# A helical minibinder against an HMA domain-containing protein

The starting design is an 81-residue minibinder that lays two helices across the strands and neighbouring loops of its target, an HMA domain-containing protein from Sphingobacterium. Every structure and verdict on binding here is predicted, not measured.

Target sequence: MDKDNTQYFDFKTLIFNVMEKYIFETMLINDDKIIQLEETLKKIPNIVTIKINRLSNGLILKLEALNIQAFEIALNLKQNGFSVERLYEE

Starting design: PPNLSPEEQEEERAYILDNIELLEEQIRKIKIILPKKRVKLAAAIAAGDTDTATKTAAQIARAIRTIPRYERDLANYRAAL

The binder's first helix runs from target Asn53 and Arg54, past Leu55 and Ile60, to Tyr88. Its second helix faces target Glu85, Glu25 and the stretch from Arg54 to Ser56. Each mutant is made from, and compared with, the template: the best design so far.

## Along both helices

What does Y15F+Q26R do? Binder Tyr15 hydrogen-bonds to the backbone of target Arg54, while binder Gln26 lies against target Ile23 and hydrogen-bonds to Tyr88.

Result: The mutant is less likely to bind, by the model, and has no reliable placement. Losing the hydroxyl or putting a charge beside target Ile23 could be responsible.

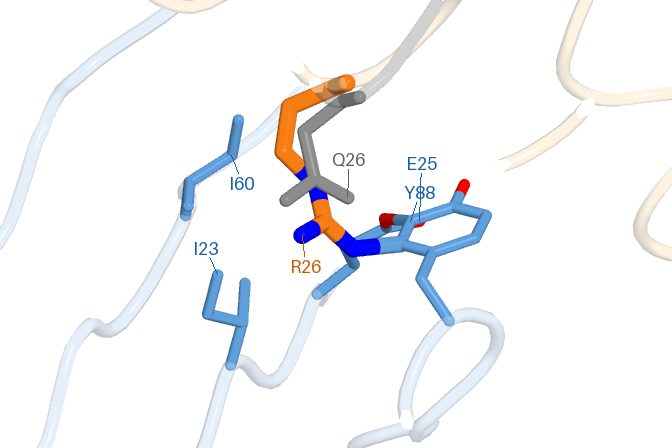
Q26R beside target Ile23, Glu25, Ile60 and Tyr88, with the old side chain gray, the new one orange and target residues blue. In every panel, a dashed line is a polar contact in that particular model; a bond that most other predictions lack is treated as absent in the text.

How does D18T+R69K fare? Binder Asp18 hydrogen-bonds to target Asn53, and binder Arg69 forms a salt bridge with target Glu25.

Result: The model finds binding far less likely and settles on no clear pose. Lysine keeps the charge but may lack arginine's reach and geometry, though the change at binder position 18 could also matter.

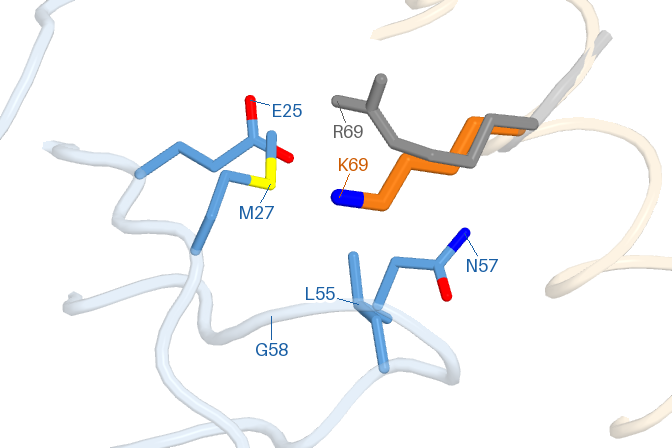
R69K laid onto the template's pose, near target Glu25, Met27, Leu55 and Asn57.

What follows from Q59H+R62K? Binder Gln59 has no steady partner, and binder Arg62 rests against target Glu85.

Result: The predicted chance of binding is about the same, and the template stays. Binder Lys62 forms a salt bridge with target Glu85, while binder His59 finds no partner and Ile30 loses contact with target Tyr88. The gain and loss may cancel.

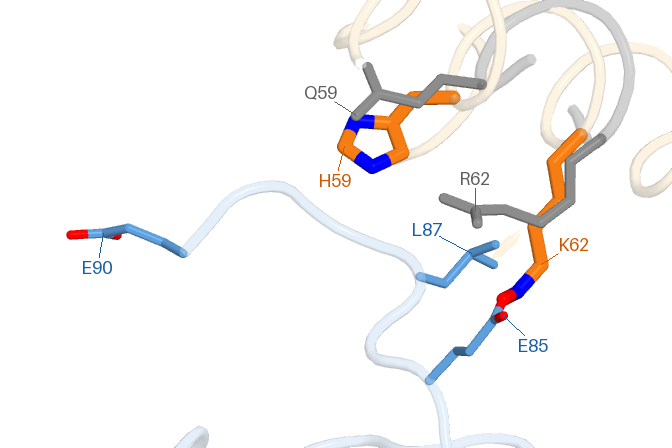
R62K and Q59H with target Glu85, Leu87 and Glu90.

What about L23V? Binder Leu23 sits against target Leu55.

Result: Binding becomes less likely in the model, with no dependable pose. Valine is shorter and less suited to a helix, so it probably serves this hydrophobic contact less well.

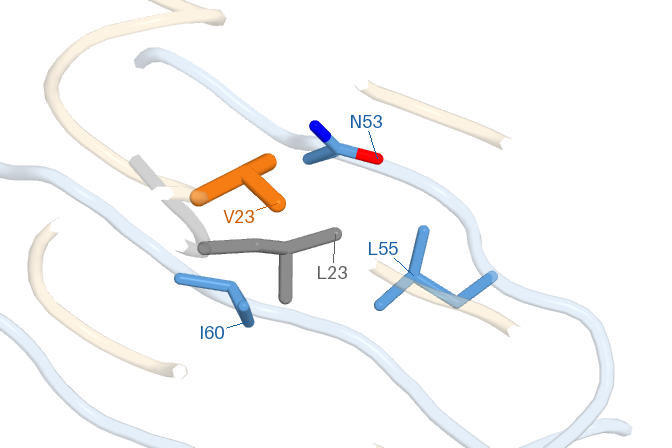
L23V near target Asn53, Leu55 and Ile60.

How does K37N+D73W compare? Binder Lys37 makes no steady contact, while binder Asp73 touches target Leu55 and hydrogen-bonds to Ser56.

Result: By the model, this mutant is far less likely to bind, and its placement is uncertain. Tryptophan may crowd the target's loop, but its effect is not isolated.

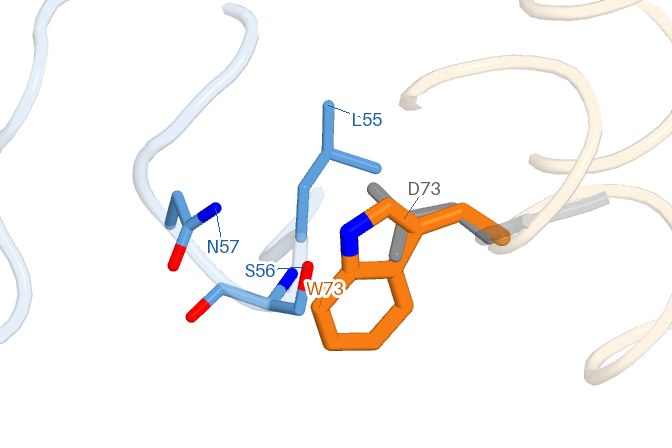
D73W laid onto the template's pose, beside target Leu55, Ser56 and Asn57.

## Around target Ile60, Leu87 and Tyr88

What does Q26H+Y77F change? Binder Gln26 meets target Ile23 and Tyr88, and binder Tyr77 hydrogen-bonds to the backbone of target Arg54.

Result: The model rates binding about as likely as before, so neither substitution is kept. Binder His26 still hydrogen-bonds to target Tyr88 and also reaches Ile60. Binder Phe77 only grazes target Leu55, and binder Thr66 now meets target Leu87. The lost hydroxyl may be dispensable, or offset by the added packing.

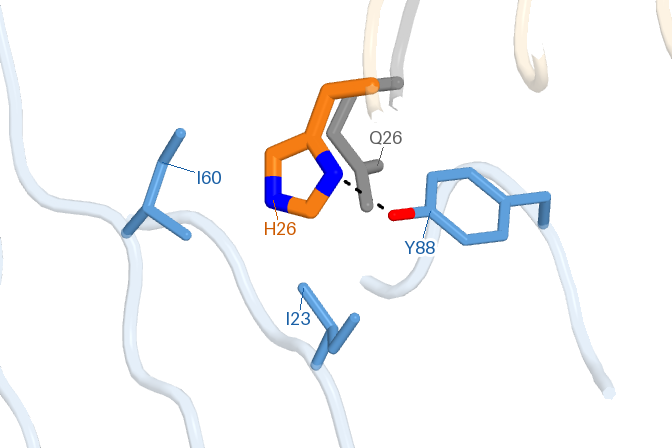
Q26H among target Ile23, Ile60 and Tyr88.

What happens with I33D+Y70F? Binder Ile33 brushes target Glu90. Binder Tyr70 hydrogen-bonds to target Glu25 and lies against it, Leu55 and Ile60.

Result: The mutant is far more likely to bind, by the model, and becomes the template. Binder Asp33 hydrogen-bonds to target Tyr88. Binder Phe70 gives up the hydrogen bond but keeps its neighbours and adds target Leu87. Elsewhere, binder Lys29 bonds to the backbone of target Glu89, and binder Gln26 leaves target Ile23. A nonpolar ring plausibly suits this greasy patch, though either substitution could drive the gain.

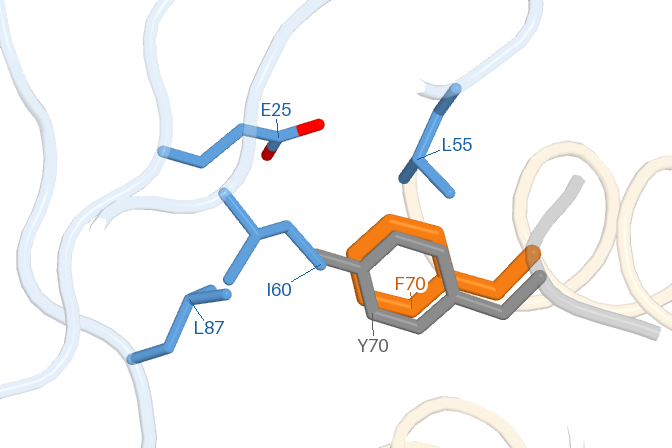
Y70F among target Glu25, Leu55, Ile60 and Leu87.

What is the effect of Q26I? Binder Gln26 now rests on target Leu87 and Tyr88, hydrogen-bonding to the latter's backbone.

Result: The modelled likelihood of binding rises, and Q26I is carried forward. Binder Ile26 nestles among target Ile23, Ile60, Leu87 and Tyr88, which suggests that filling this hydrophobic site outweighs the hydrogen bond. Binder Asn19 also gains a bond to the backbone of target Arg54, and binder Lys37 a salt bridge with target Glu89.

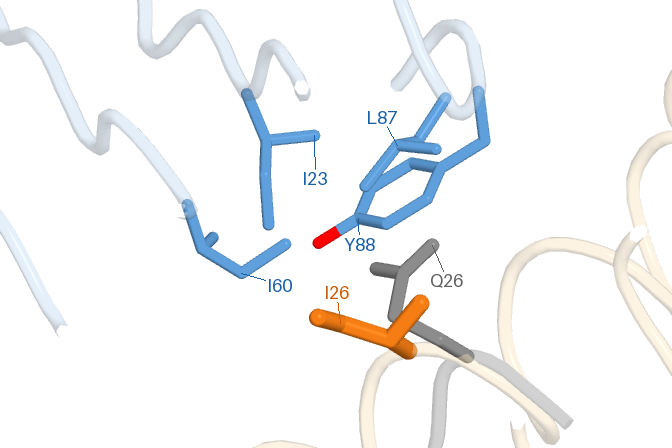
Q26I among target Ile23, Ile60, Leu87 and Tyr88.

## The target's glutamates and nearby loops

How does R69F fare? Binder Arg69 pairs with target Glu25 in a salt bridge.

Result: Binding is far less likely, according to the model. Binder Phe69 lies against target Asn57, binder Arg62 takes up target Glu25, and binder Tyr15 and Asn19 lose their bonds to the backbone of target Arg54. The original bridge may help position the whole binder.

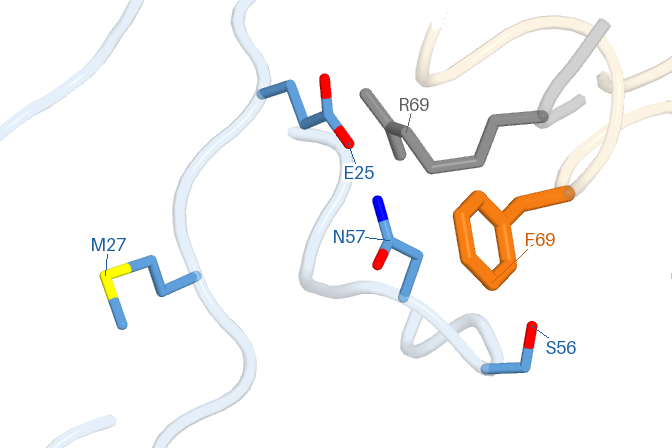
R69F near target Glu25, Met27, Ser56 and Asn57.

What comes of I30E+K37N? Binder Ile30 leans on target Tyr88, and binder Lys37 pairs with target Glu89.

Result: The model judges this mutant less likely to bind. Binder Glu30 still touches target Tyr88, but binder Asn37 has no steady partner. The salt bridge to target Glu85 passes from binder Arg62 to Arg65. Both substitutions make the binder more negative near an acidic tail, a plausible cost.

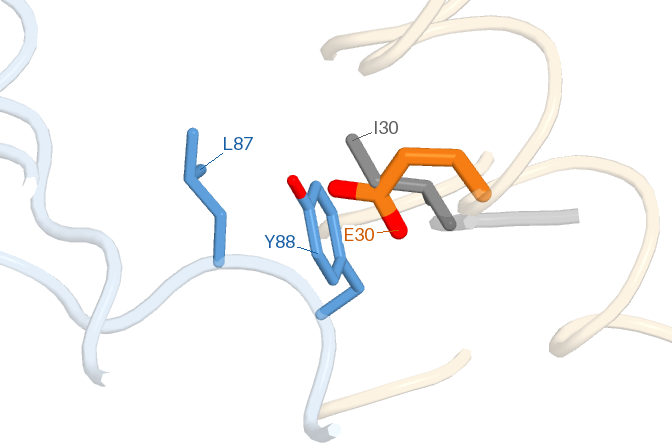
I30E beside target Leu87 and Tyr88.

What does R62Y+D73T do? Binder Arg62 forms a salt bridge with target Glu85, while binder Asp73 now only skims target Ser56.

Result: This pair makes binding more likely in the model, and both substitutions join the template. Binder Tyr62 lies against target Glu85 and Leu87 and hydrogen-bonds to Glu25. Binder Thr73 scarcely reaches target Ser56 and Asn57. The contacts point toward tyrosine's mix of ring and hydroxyl, but removing the aspartate's charge could also help.

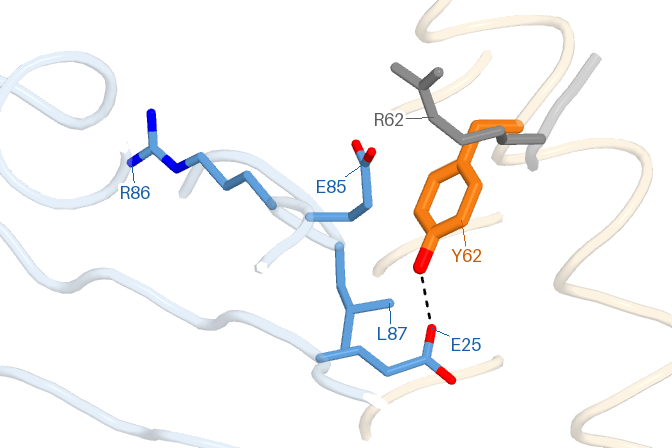
R62Y with target Glu25, Glu85, Arg86 and Leu87.

And T73L? Binder Thr73 has only glancing contact with target Ser56 and Asn57.

Result: The predicted likelihood of binding hardly moves, so the template keeps threonine. Binder Leu73 settles against target Asn57, a polar neighbour that probably offers little hydrophobic reward.

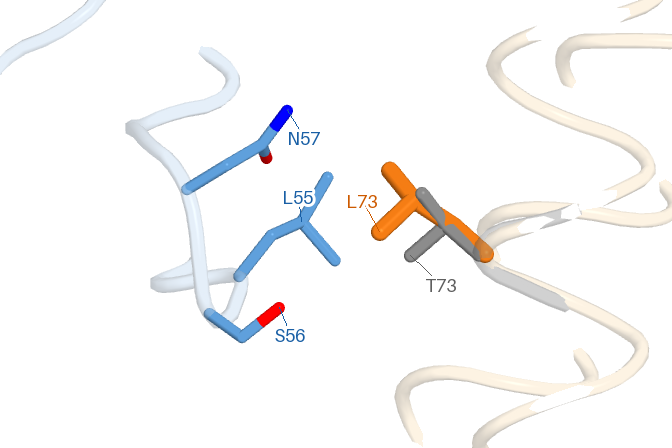
T73L beside target Leu55, Ser56 and Asn57.

## From the target's tail to its strands

How does I26M+K29V compare? Binder Ile26 contacts target Ile23, Ile60, Leu87 and Tyr88. Binder Lys29 lies along target Tyr88 and forms a salt bridge with Glu90.

Result: The mutant is far less likely to bind, by the model, and no trustworthy pose emerges. Flexible methionine may fit less snugly, and valine cannot form the salt bridge, but their effects cannot be separated.

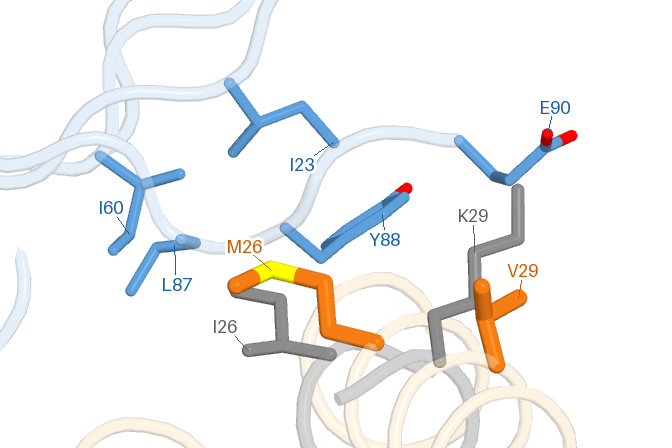
I26M and K29V with target Ile23, Ile60, Leu87, Tyr88 and Glu90.

What happens with K29F+R69N? Binder Lys29 touches target Tyr88 and pairs with Glu90, while binder Arg69 pairs with target Glu25.

Result: The computed chance of binding falls sharply. Binder Phe29 still meets target Tyr88, binder Asn69 has no steady partner, and binder Tyr62 slips off target Leu87. Removing positive charges opposite the target's glutamates is the likely cause.

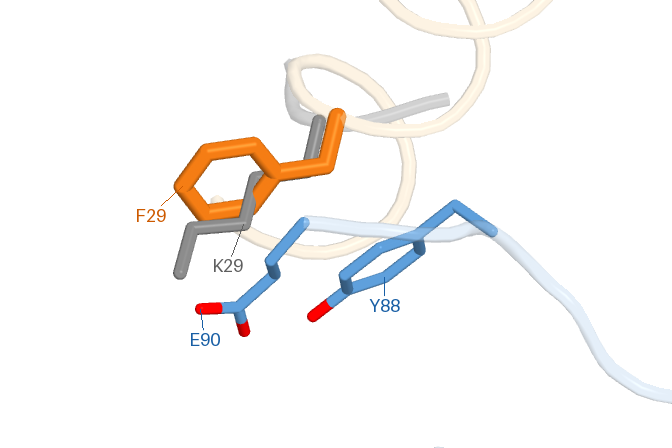
K29F beside target Tyr88 and Glu90.

What follows from D33P+F70Y? Binder Asp33 rests against target Tyr88, and binder Phe70 against target Glu25 and Leu87.

Result: The model makes binding less likely. Binder Tyr70 regains its hydrogen bond to target Glu25, but binder Pro33 makes no steady contact. Binder Ile26 loses target Ile23, and binder Lys37 loses target Glu89. Proline may distort the first helix, and the restored hydroxyl may carry its own cost.

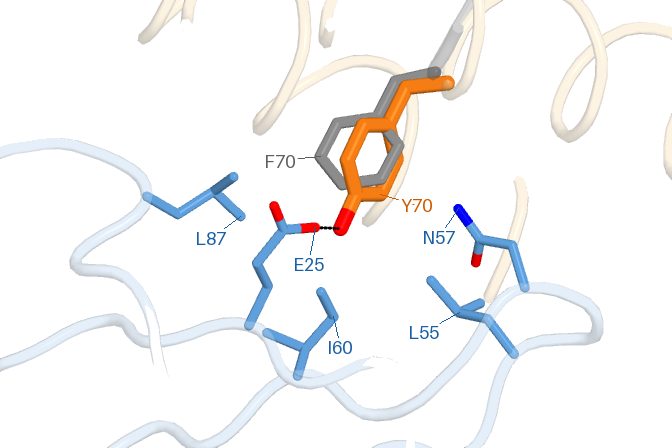
F70Y among target Glu25, Leu55, Asn57, Ile60 and Leu87.

What about L22G? Binder Leu22 sits against target Asn53 and Ile60.

Result: Binding becomes far less likely by the model, which cannot place the binder reliably. Glycine removes the side chain and tends to loosen helices, and both effects probably contribute.

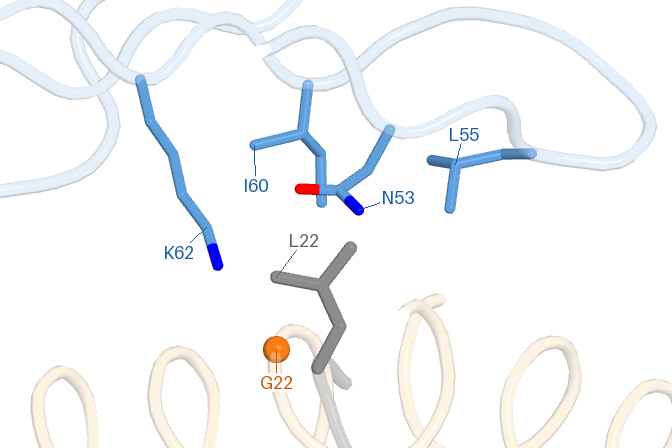
L22G near target Asn53, Leu55, Ile60 and Lys62.

What does R69F do in the present template? Binder Arg69 still pairs with target Glu25, which now also accepts a hydrogen bond from binder Tyr62.

Result: Again the model finds the mutant far less likely to bind. Binder Phe69 touches target Met27 and Asn57, while binder Ile26 and Ile30 lose target Tyr88 and binder Tyr62 loses target Leu87. The ring's packing apparently cannot replace the salt bridge.

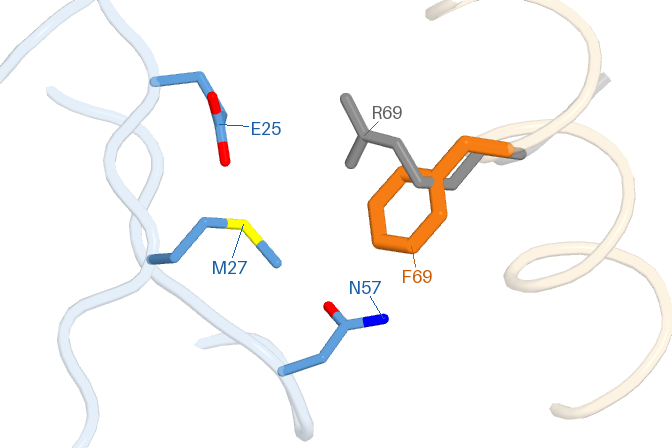
R69F beside target Glu25, Met27 and Asn57.

## The whole interface

The best design carries Q26I+I33D+R62Y+Y70F+D73T and is, by the model, far more likely to bind than the starting design, with a confidently predicted interface.

Final design: PPNLSPEEQEEERAYILDNIELLEEIIRKIKIDLPKKRVKLAAAIAAGDTDTATKTAAQIAYAIRTIPRFERTLANYRAAL

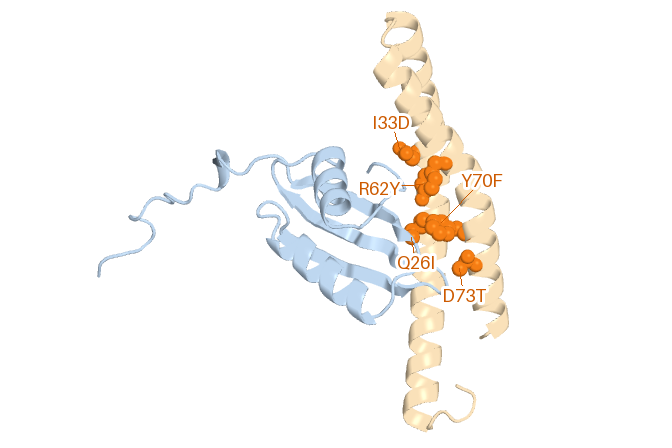
The final complex, with the target pale blue, the binder pale orange and side chains that differ from the start as orange spheres.

The predictions favor a hydrophobic centre: binder Leu22, Leu23, Ile26, Ile30 and Phe70 covering target Ile23, Leu55, Ile60, Leu87 and Tyr88. Single substitutions support leucine at binder positions 22 and 23 and isoleucine at 26, while the evidence for 30 and 70 comes from pairs.

Around that centre, they favor partners for the target's glutamates, most clearly binder Arg69 for target Glu25. Paired substitutions also suggest binder Tyr62 toward target Glu25 and Leu87, binder Lys29 and Lys37 toward target Glu90 and Glu89, and binder Asp33 beside target Tyr88. Binder position 73 accepts threonine or leucine about equally.

The predictions argue against shortening the binder's central leucines or replacing its Arg69. More tentatively, they disfavor charge at binder positions 26 and 30, proline at 33 and a residue as bulky as tryptophan at 73.